# Fitting a nanobody to alanine–tRNA ligase

This site on alanine–tRNA ligase from Pseudomonadota mixes leucine, isoleucine and methionine side chains with acidic groups and strand backbone. A nanobody has to cover the greasy surface without leaving polar atoms buried and unpaired.

Target sequence: MRHCEAHVIRADSNGLLLDQTVFYPRGGGQAGDTGYLILDDGTRLRIADTRLAIFDGAGPDEALHIPDQDQDSVLERFVVGQRVHAQIDWERRYRHMRLHTAAHLLCSIVPFPIDGCSITAEHARLDFVTTDTLSRDSINAALAELVEKGAMVSTSTMSDETFEANAELVRTMNVKPPAGTGRVRLVIIDGTDLQPCGGTHVASTSEVGVVRVAKMEKKTARTRRVVLALD

Starting nanobody: QVQLQESGGGLVQAGGSLRLSCAASGSDFYIIAMGWYRQAPGKQRELLASIIGQPRINYADSVKDRFTISRDNAKNTVYLQINSLKPEDTAVYYCNSLGEDKKRELDFYWGQGTQVTVSS

Folding the sequences together gives this model.
Amino acid sequence: MRHCEAHVIRADSNGLLLDQTVFYPRGGGQAGDTGYLILDDGTRLRIADTRLAIFDGAGPDEALHIPDQDQDSVLERFVVGQRVHAQIDWERRYRHMRLHTAAHLLCSIVPFPIDGCSITAEHARLDFVTTDTLSRDSINAALAELVEKGAMVSTSTMSDETFEANAELVRTMNVKPPAGTGRVRLVIIDGTDLQPCGGTHVASTSEVGVVRVAKMEKKTARTRRVVLALD
Amino acid sequence: QVQLQESGGGLVQAGGSLRLSCAASGSDFYIIAMGWYRQAPGKQRELLASIIGQPRINYADSVKDRFTISRDNAKNTVYLQINSLKPEDTAVYYCNSLGEDKKRELDFYWGQGTQVTVSS
């Protein structure tokens, strides 16, 4: 989904809430979407960021659409009840999807827990908890093989209760599930990987395209950083 | 509906080997992950090995030098090769599967178990 019709349900100095949205709010290491809210007459409000709403009265997954600077006169037209066309920057979002899926492939290759993760349109950065030396050439070769495999990427859910009662089979060393939601969303890379994840992904590993280690570094004695980039 | 059937257990002398099999059958079911557990009398059930596919294979530290899990996707069958068996390996061995049905519902399925008895 690249765009949707919506209505403004709240607008203030912090940003806008909509009754529905295609904008991904920053979370799980993945950057929030950018894009536009567009009036029927074609007037556009630039959205520079999207975050989870954290103020009193916000719903658990409500997305706060944050306008870019210097739009005060345009912003005045976005009042409660106003109909808008919400449109994300698709090329940017698709790079998030490619890099987020590549990050999951990297987790299947490097069998250590993750201490940090960042997915932007330019890079996927993962910090692995290990003292082992990681090989750039080995990782690049394994990534290329997994991309060529073209495995299906899909999502499914189960209750927290079902997950906790049976988690040993699906537990990975890399990612802990989000707490307290009642449901666990799982991203499945067929025959390759299974992780709790709320982010956006491509539908096939072949859509990742050419991906390589752009940088590797020893962050601390016990942390190894791997940065992936697309070509 | 999915059914899991373990086989290959039995009585073996210490130092011996067995190959356990777990065949999955049923229509409209997609197997995402499979694993092997064991439960000795008076003990809690213990995860031994799991497989999603390669490279994602995991072993419990207690068995990683002696046990090997593998999967034949064409037959919907997972295997556990258990070598250098010791009397403390005596237990009922269970197969477990995470699968997705035609309604996109994830669930866990268990076999009925196969007994492995290791004599000294």
């Amino acid at each position: 989904m690249r765009h949707c019709e919506a209505h403004v349900i709240r607008a203030d100095s912090n940003g806008l809430l909509l009754d529905q949205t295609v904008f991904y709010p920053r979370g799980g290491g993945q950057a929030g979407d950018t894009g536009y809210l567009i009036l029927d007459d074609g007037t556009r409000l630039r959205i520079a960021d999207t975050r989870l709403a954290i103020f009193d009265g916000a719903g658990p997954d409500e997305a706060l659409h944050i306008p870019d600077q210097d739009q005060d006169s345009v912003l005045e037209r976005f009042v409660v009840g106003q109909r808008v066309h919400a449109q994300i920057d698709w090329e940017r979002r698709y790079r998030h999807m490619r890099l987020h899926t590549a990050a999951h492939l990297l987790c299947s290759i490097v069998p250590f827990p993750i201490d940090g993760c960042s997915i932007t349109a330019e890079h996927a950065r993962l910090d692995f908890v290990t003292t082992d030396t990681l090989s750039r050439d080995s990782i690049n070769a394994a990534l290329a093989e997994l991309v060529e495999k073209g495995a299906m990427v899909s999502t499914s859910t189960m209750s927290d209760e079902t997950f906790e009662a049976n988690a040993e089979l699906v537990r990975t060393m890399n990612v802990k599930p989000p707490a307290g939601t009642g449901r666990v969303r799982l991203v499945i890379i067929d025959g390759t990987d299974l992780q709790p994840c709320g982010g956006t992904h491509v539908a096939s590993t072949s859509e990742v395209g050419v991906v390589r280690v752009a940088k590797m570094e020893k962050k601390t004695a016990r942390t190894r950083r791997v940065v992936l980039a697309l070509d | 509906q999915v059914q899991l059937q373990e086989s290959g257990g039995g009585l073996v002398q210490a130092g011996g080997s067995l190959r356990l099999s777990c065949a999955a059958s049923g229509s409209d079911f997609y197997i995402i992950a499979m694993g092997w557990y064991r439960q000795a009398p008076g003990k809690q059930r213990e995860l031994l090995a799991s497989i999603i596919g390669q490279p994602r294979i995991n072993y419990a530290d207690s068995v990683k030098d002696r046990f090997t899990i593998s999967r034949d996707n064409a037959k919907n069958t997972v295997y556990l090769q258990i070598n250098s068996l010791k009397p403390e390996d005596t237990a009922v061995y269970y197969c477990n599967s995470l699968g997705e049905d035609k309604k996109r519902e994830l669930d866990f399925y268990w076999g009925q178990g196969t007994q492995v008895t290791v004599s000294s």

Numbering is sequential along each chain, not an antibody scheme. All structures and binding changes come from a model's assessment of each interface, not from measurement.

## Isoleucine in place of Arg104

In CDR3, Arg104 hydrogen-bonds through its backbone to target Ser156. With isoleucine, predicted recognition of the target is intact. Ile104 has no steady contact, suggesting that this bond matters little in the starting design, which remains the current lead.

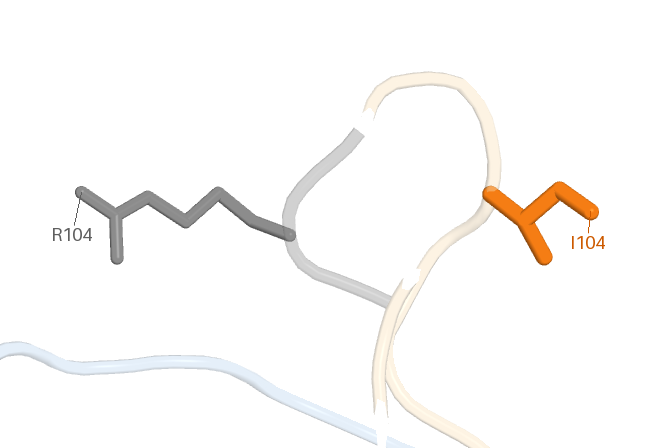
Isoleucine in place of Arg104, old binder overlaid on the new pose, old side chain gray and new orange; target residues, blue in close-ups, are too distant to appear. Throughout, dashed lines are the polar contacts of just the one model drawn; some don't hold up in repeat predictions, and the text doesn't count them.

## Methionine in place of Leu98

Leu98 in CDR3 rests against target Leu194. After this substitution, the modelled complex holds as before. Methionine also reaches target Met158, but binder Phe108 loses target Val170, so the changes may cancel. Leucine stays.

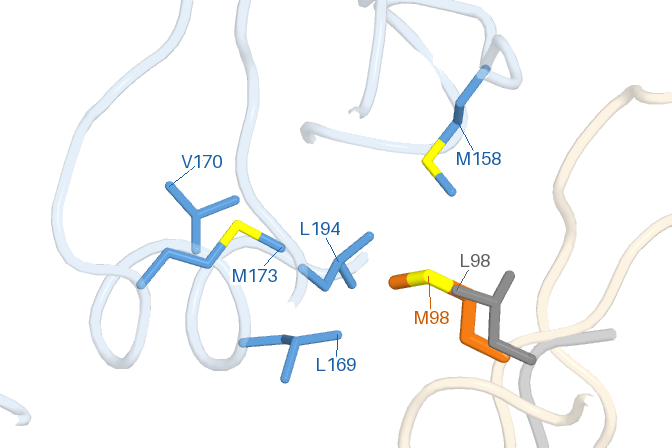
Methionine in place of Leu98, with target Met158, Leu169, Val170, Met173 and Leu194.

## Leucine in place of Ala33

Ala33 in CDR1 contacts target Leu169. The mutant shows better predicted binding and becomes the current lead. Leu33 keeps that partner, and binder Leu47 now joins it there, while binder Leu98 gains target Met158. The larger side chain probably completes a hydrophobic cluster.

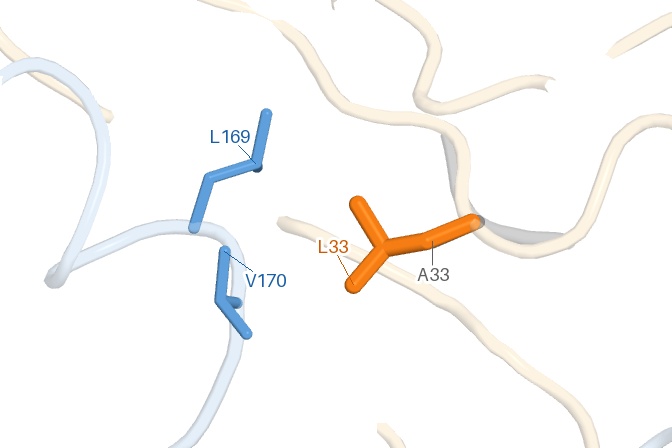
Leucine in place of Ala33, with target Leu169 and Val170.

## Phenylalanine in place of Leu106

Leu106 in CDR3 lies against target Ser156, Thr157, Met158 and Leu186, and pairs backbones with Thr157. The computed outcome is a large loss of binding. The ring reaches target Ile188 and Leu194 but gives up Thr157, backbone bond included. Its bulk likely pushes the loop off the strand.

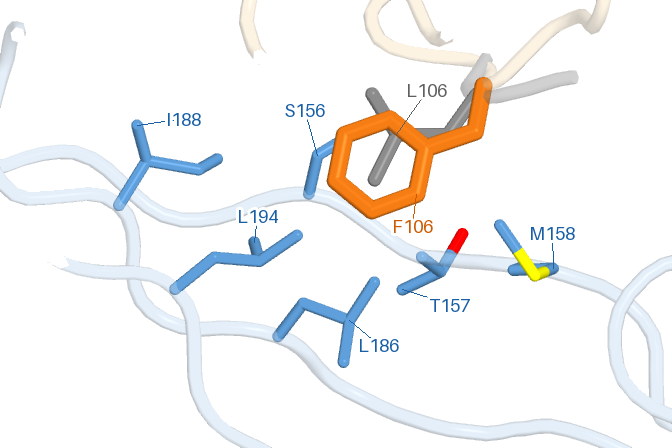
Phenylalanine in place of Leu106, with target Ser156, Thr157, Met158, Leu186, Ile188 and Leu194.

## Tyrosine in place of Leu106

Tyrosine replaces the same leucine on the target's Ser156–Met158 strand. In the model, this mutant performs far worse than the current lead. Tyr106 touches only target Ser156 and Ile188, and binder Glu100 and Arg104 lose hydrogen bonds to the strand. Again a ring seems too bulky, so leucine stays.

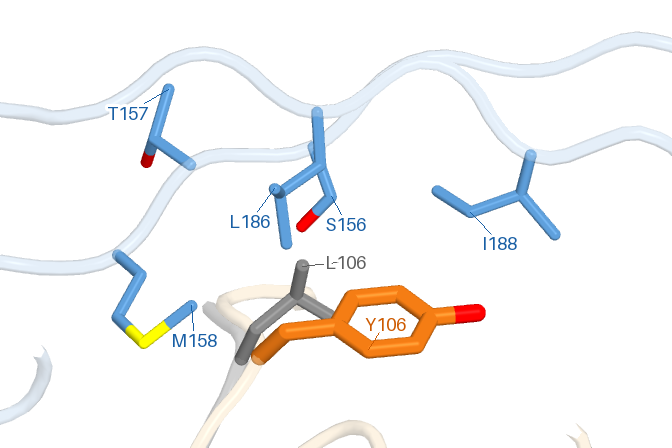
Tyrosine in place of Leu106, with target Ser156, Thr157, Met158, Leu186 and Ile188.

## Glutamine in place of Ile32

Ile32 in CDR1 nestles against target Ile188 and Leu194. The mutant is expected to bind less avidly than the current lead and is dropped. Glutamine hydrogen-bonds to target Asp190 but abandons Leu194, and binder Glu100 ends up near Asp190. Lost packing and like-charge repulsion plausibly outweigh the new bond.

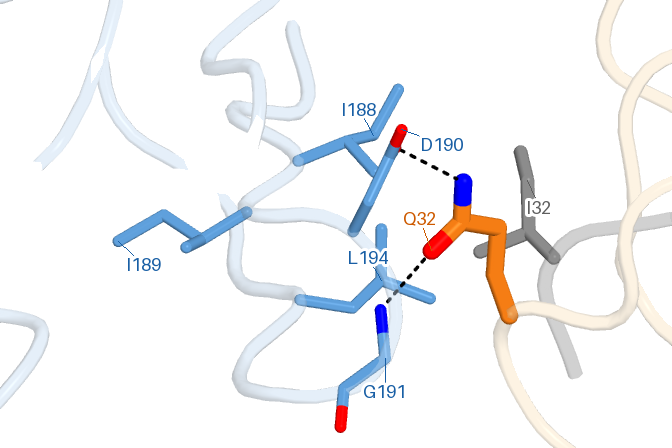
Glutamine in place of Ile32, with target Ile188, Asp190, Gly191 and Leu194.

## Isoleucine in place of Leu98

In the current lead, Leu98 contacts target Met158. With isoleucine, predicted recognition improves, and the substitution is carried forward. Ile98 meets target Leu169 and Leu194 instead, and framework Tyr37 gains a hydrogen bond to target Glu168. Since methionine brought no gain, the β-branched shape may be what counts.

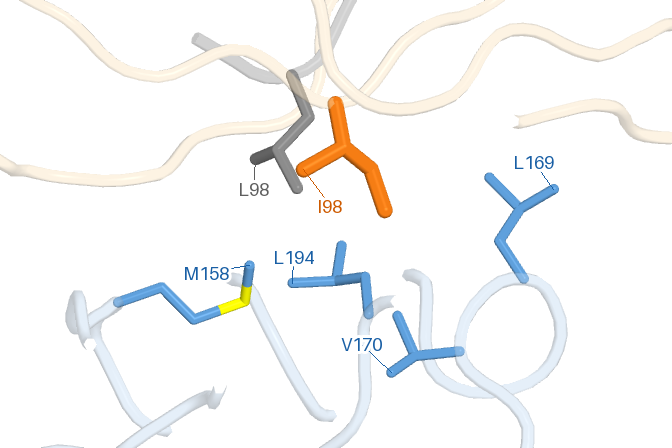
Isoleucine in place of Leu98, with target Met158, Leu169, Val170 and Leu194.

## Serine in place of Gly53

Gly53 in CDR2 just grazes target Gly191. Serine weakens the modelled complex, so glycine stays. Ser53 hydrogen-bonds to the Gly191 backbone, but binder Ile52 loses target Leu194, and binder Pro55 loses target Ile109 and Leu146. The loop may need glycine's small size or flexibility to seat those neighbors.

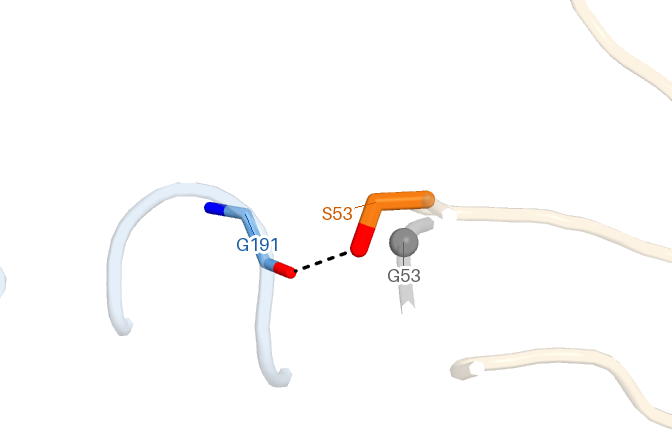
Serine in place of Gly53, with target Gly191.

## Tyrosine in place of Asn58

Asn58 in CDR2 leans on target Arg171. The mutant shows essentially unchanged predicted binding and is not kept. Tyrosine contacts target Thr172 instead, apparently an even trade.

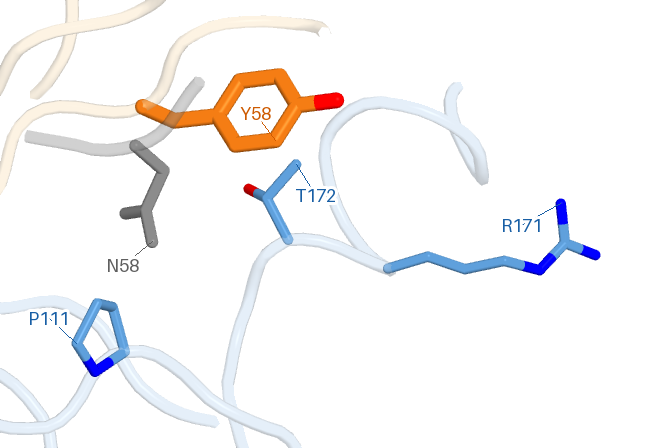
Tyrosine in place of Asn58, with target Pro111, Arg171 and Thr172.

## Lysine in place of Arg56

Arg56 in CDR2 lies against target Ser108 and forms a salt bridge with target Asp193. The computed outcome is a loss of binding, so arginine stays. Lysine keeps both interactions, leaving the drop unexplained by contacts. Arginine's broad guanidinium may simply fit better.

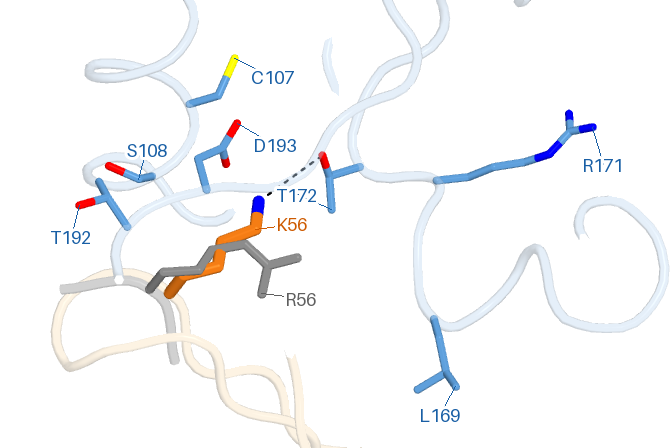
Lysine in place of Arg56, with target Ser108, Asp193 and nearby residues.

## Threonine in place of Tyr30

Tyr30 in CDR1 now only brushes target Asp190 and Gly191. The mutant is predicted to outperform the current lead and takes its place. Thr30 makes no steady contact, so the contacts offer no explanation; perhaps shedding an underused ring lets the loop settle.

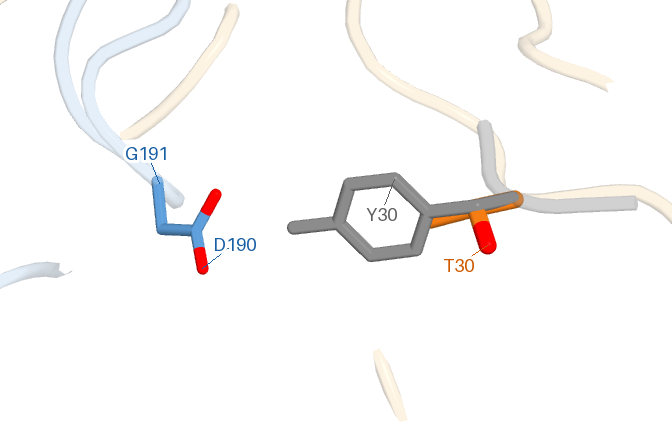
Threonine in place of Tyr30, with target Asp190 and Gly191.

## Proline in place of Gln54

Gln54 in CDR2 skims target Leu146 and Gly191. The mutant should bind about as avidly as the current lead, by the model's estimate, and is not adopted. Proline merely grazes Gly191, suggesting that neither side chain contributes much.

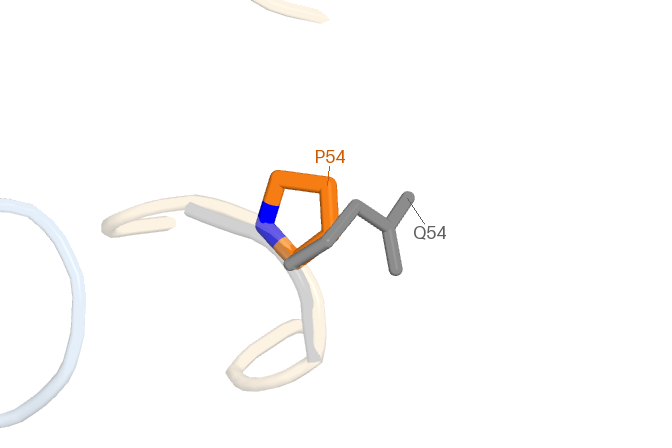
Proline in place of Gln54, with no target residue close enough to draw.

## Methionine in place of Arg104

Arg104 now hydrogen-bonds to target Ser154 and the Thr155 backbone, while its own backbone bonds to target Ser156 and Thr157. With methionine, predicted recognition is poorer, so arginine stays. Only the Ser156 bond survives. Isoleucine was probably tolerated earlier because the starting design had not yet formed this network.

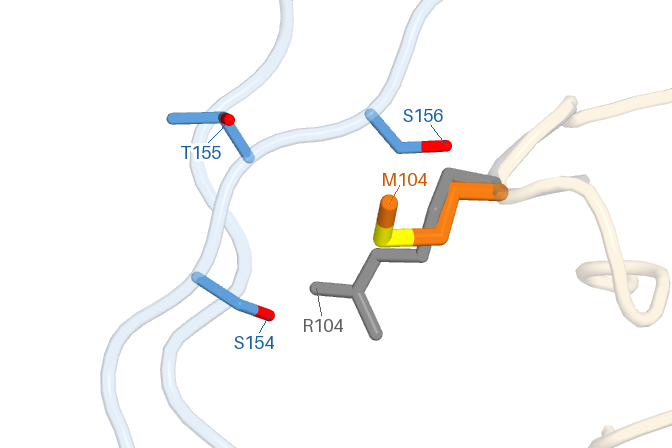
Methionine in place of Arg104, with target Ser154, Thr155 and Ser156.

## Leucine in place of Ile32

Ile32 still sits against target Ile188 and Leu194. Leucine weakens the modelled complex and is set aside. It keeps both partners, so the contacts do not account for the loss. Taken with the glutamine mutant, this suggests that shape matters as well as hydrophobicity.

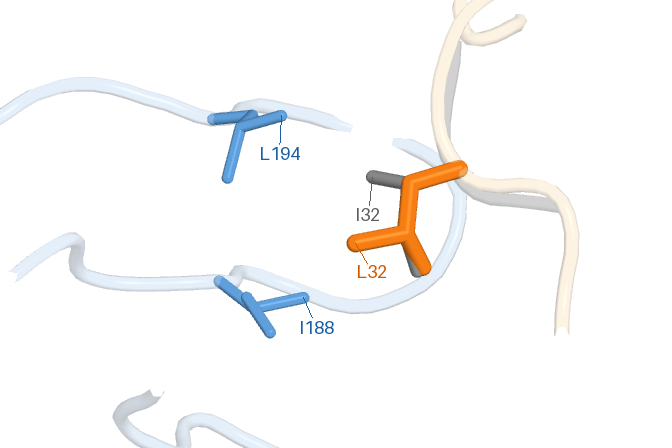
Leucine in place of Ile32, with target Ile188 and Leu194.

## Serine in place of Asp107

Asp107 in CDR3 has only glancing contact with target Thr162. The mutant shows similar predicted binding, and aspartate stays. Serine has no steady partner, and binder Arg104 loses its bond to target Ser154, which thus seems dispensable on its own.

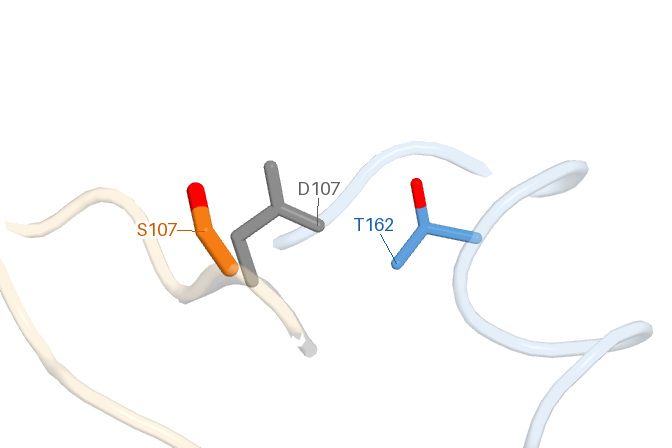
Serine in place of Asp107, with target Thr162.

## Tyrosine in place of Asn58, with Thr30 present

In this background, Asn58 only grazes target Pro111. The computed outcome is no real change in binding, so asparagine stays. Tyrosine brushes target Arg171, while binder Leu33 loses target Leu169 and binder Arg56 loses its salt bridge. The contacts do not explain why those losses cost so little.

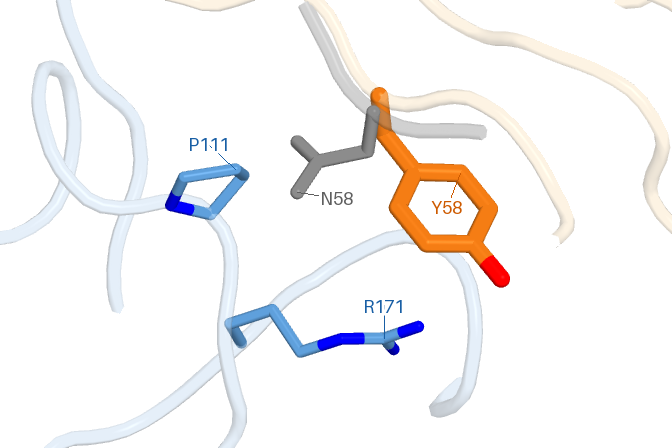
Tyrosine in place of Asn58, with target Pro111 and Arg171.

## What this target wants

The best design carries threonine in place of Tyr30, leucine in place of Ala33 and isoleucine in place of Leu98. Its predicted binding is far better than the starting nanobody's, and the modelled interface is confident.

Final nanobody: QVQLQESGGGLVQAGGSLRLSCAASGSDFTIILMGWYRQAPGKQRELLASIIGQPRINYADSVKDRFTISRDNAKNTVYLQINSLKPEDTAVYYCNSIGEDKKRELDFYWGQGTQVTVSS

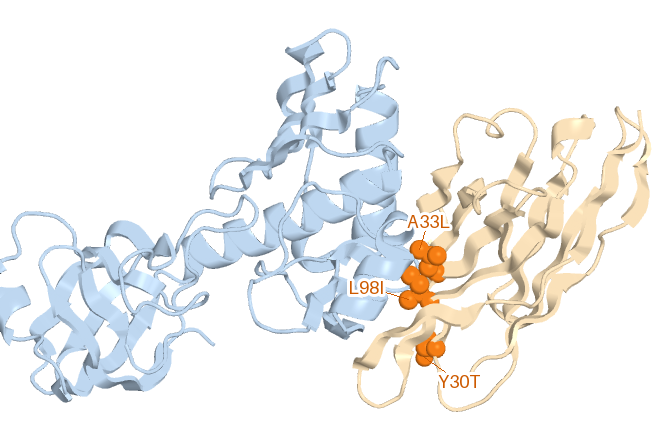
The whole final complex, target pale blue and binder pale orange, with side chains that differ from the start as orange spheres.

The predictions favor well-fitted aliphatic side chains on the hydrophobic patch: binder Leu33 on target Leu169, Ile32 on target Ile188 and Leu194, Ile98 on target Leu194, and Leu106 on target Met158 and Leu186. Binder Tyr37, Leu47, Ile52, Pro55 and Phe108 add packing, though none was varied.

For polar contacts, they favor binder Arg56 opposite target Asp193, and binder Arg104 along target Ser154–Thr157. Glycine is preferred to serine at binder position 53, and threonine to tyrosine at 30, while 54, 58 and 107 tolerate the substitutions tried.

Above all, the predictions argue against aromatic rings at binder position 106. They also disfavor trading hydrophobic packing for a hydrogen bond, and assuming that a conservative swap at 32 or 56 is harmless.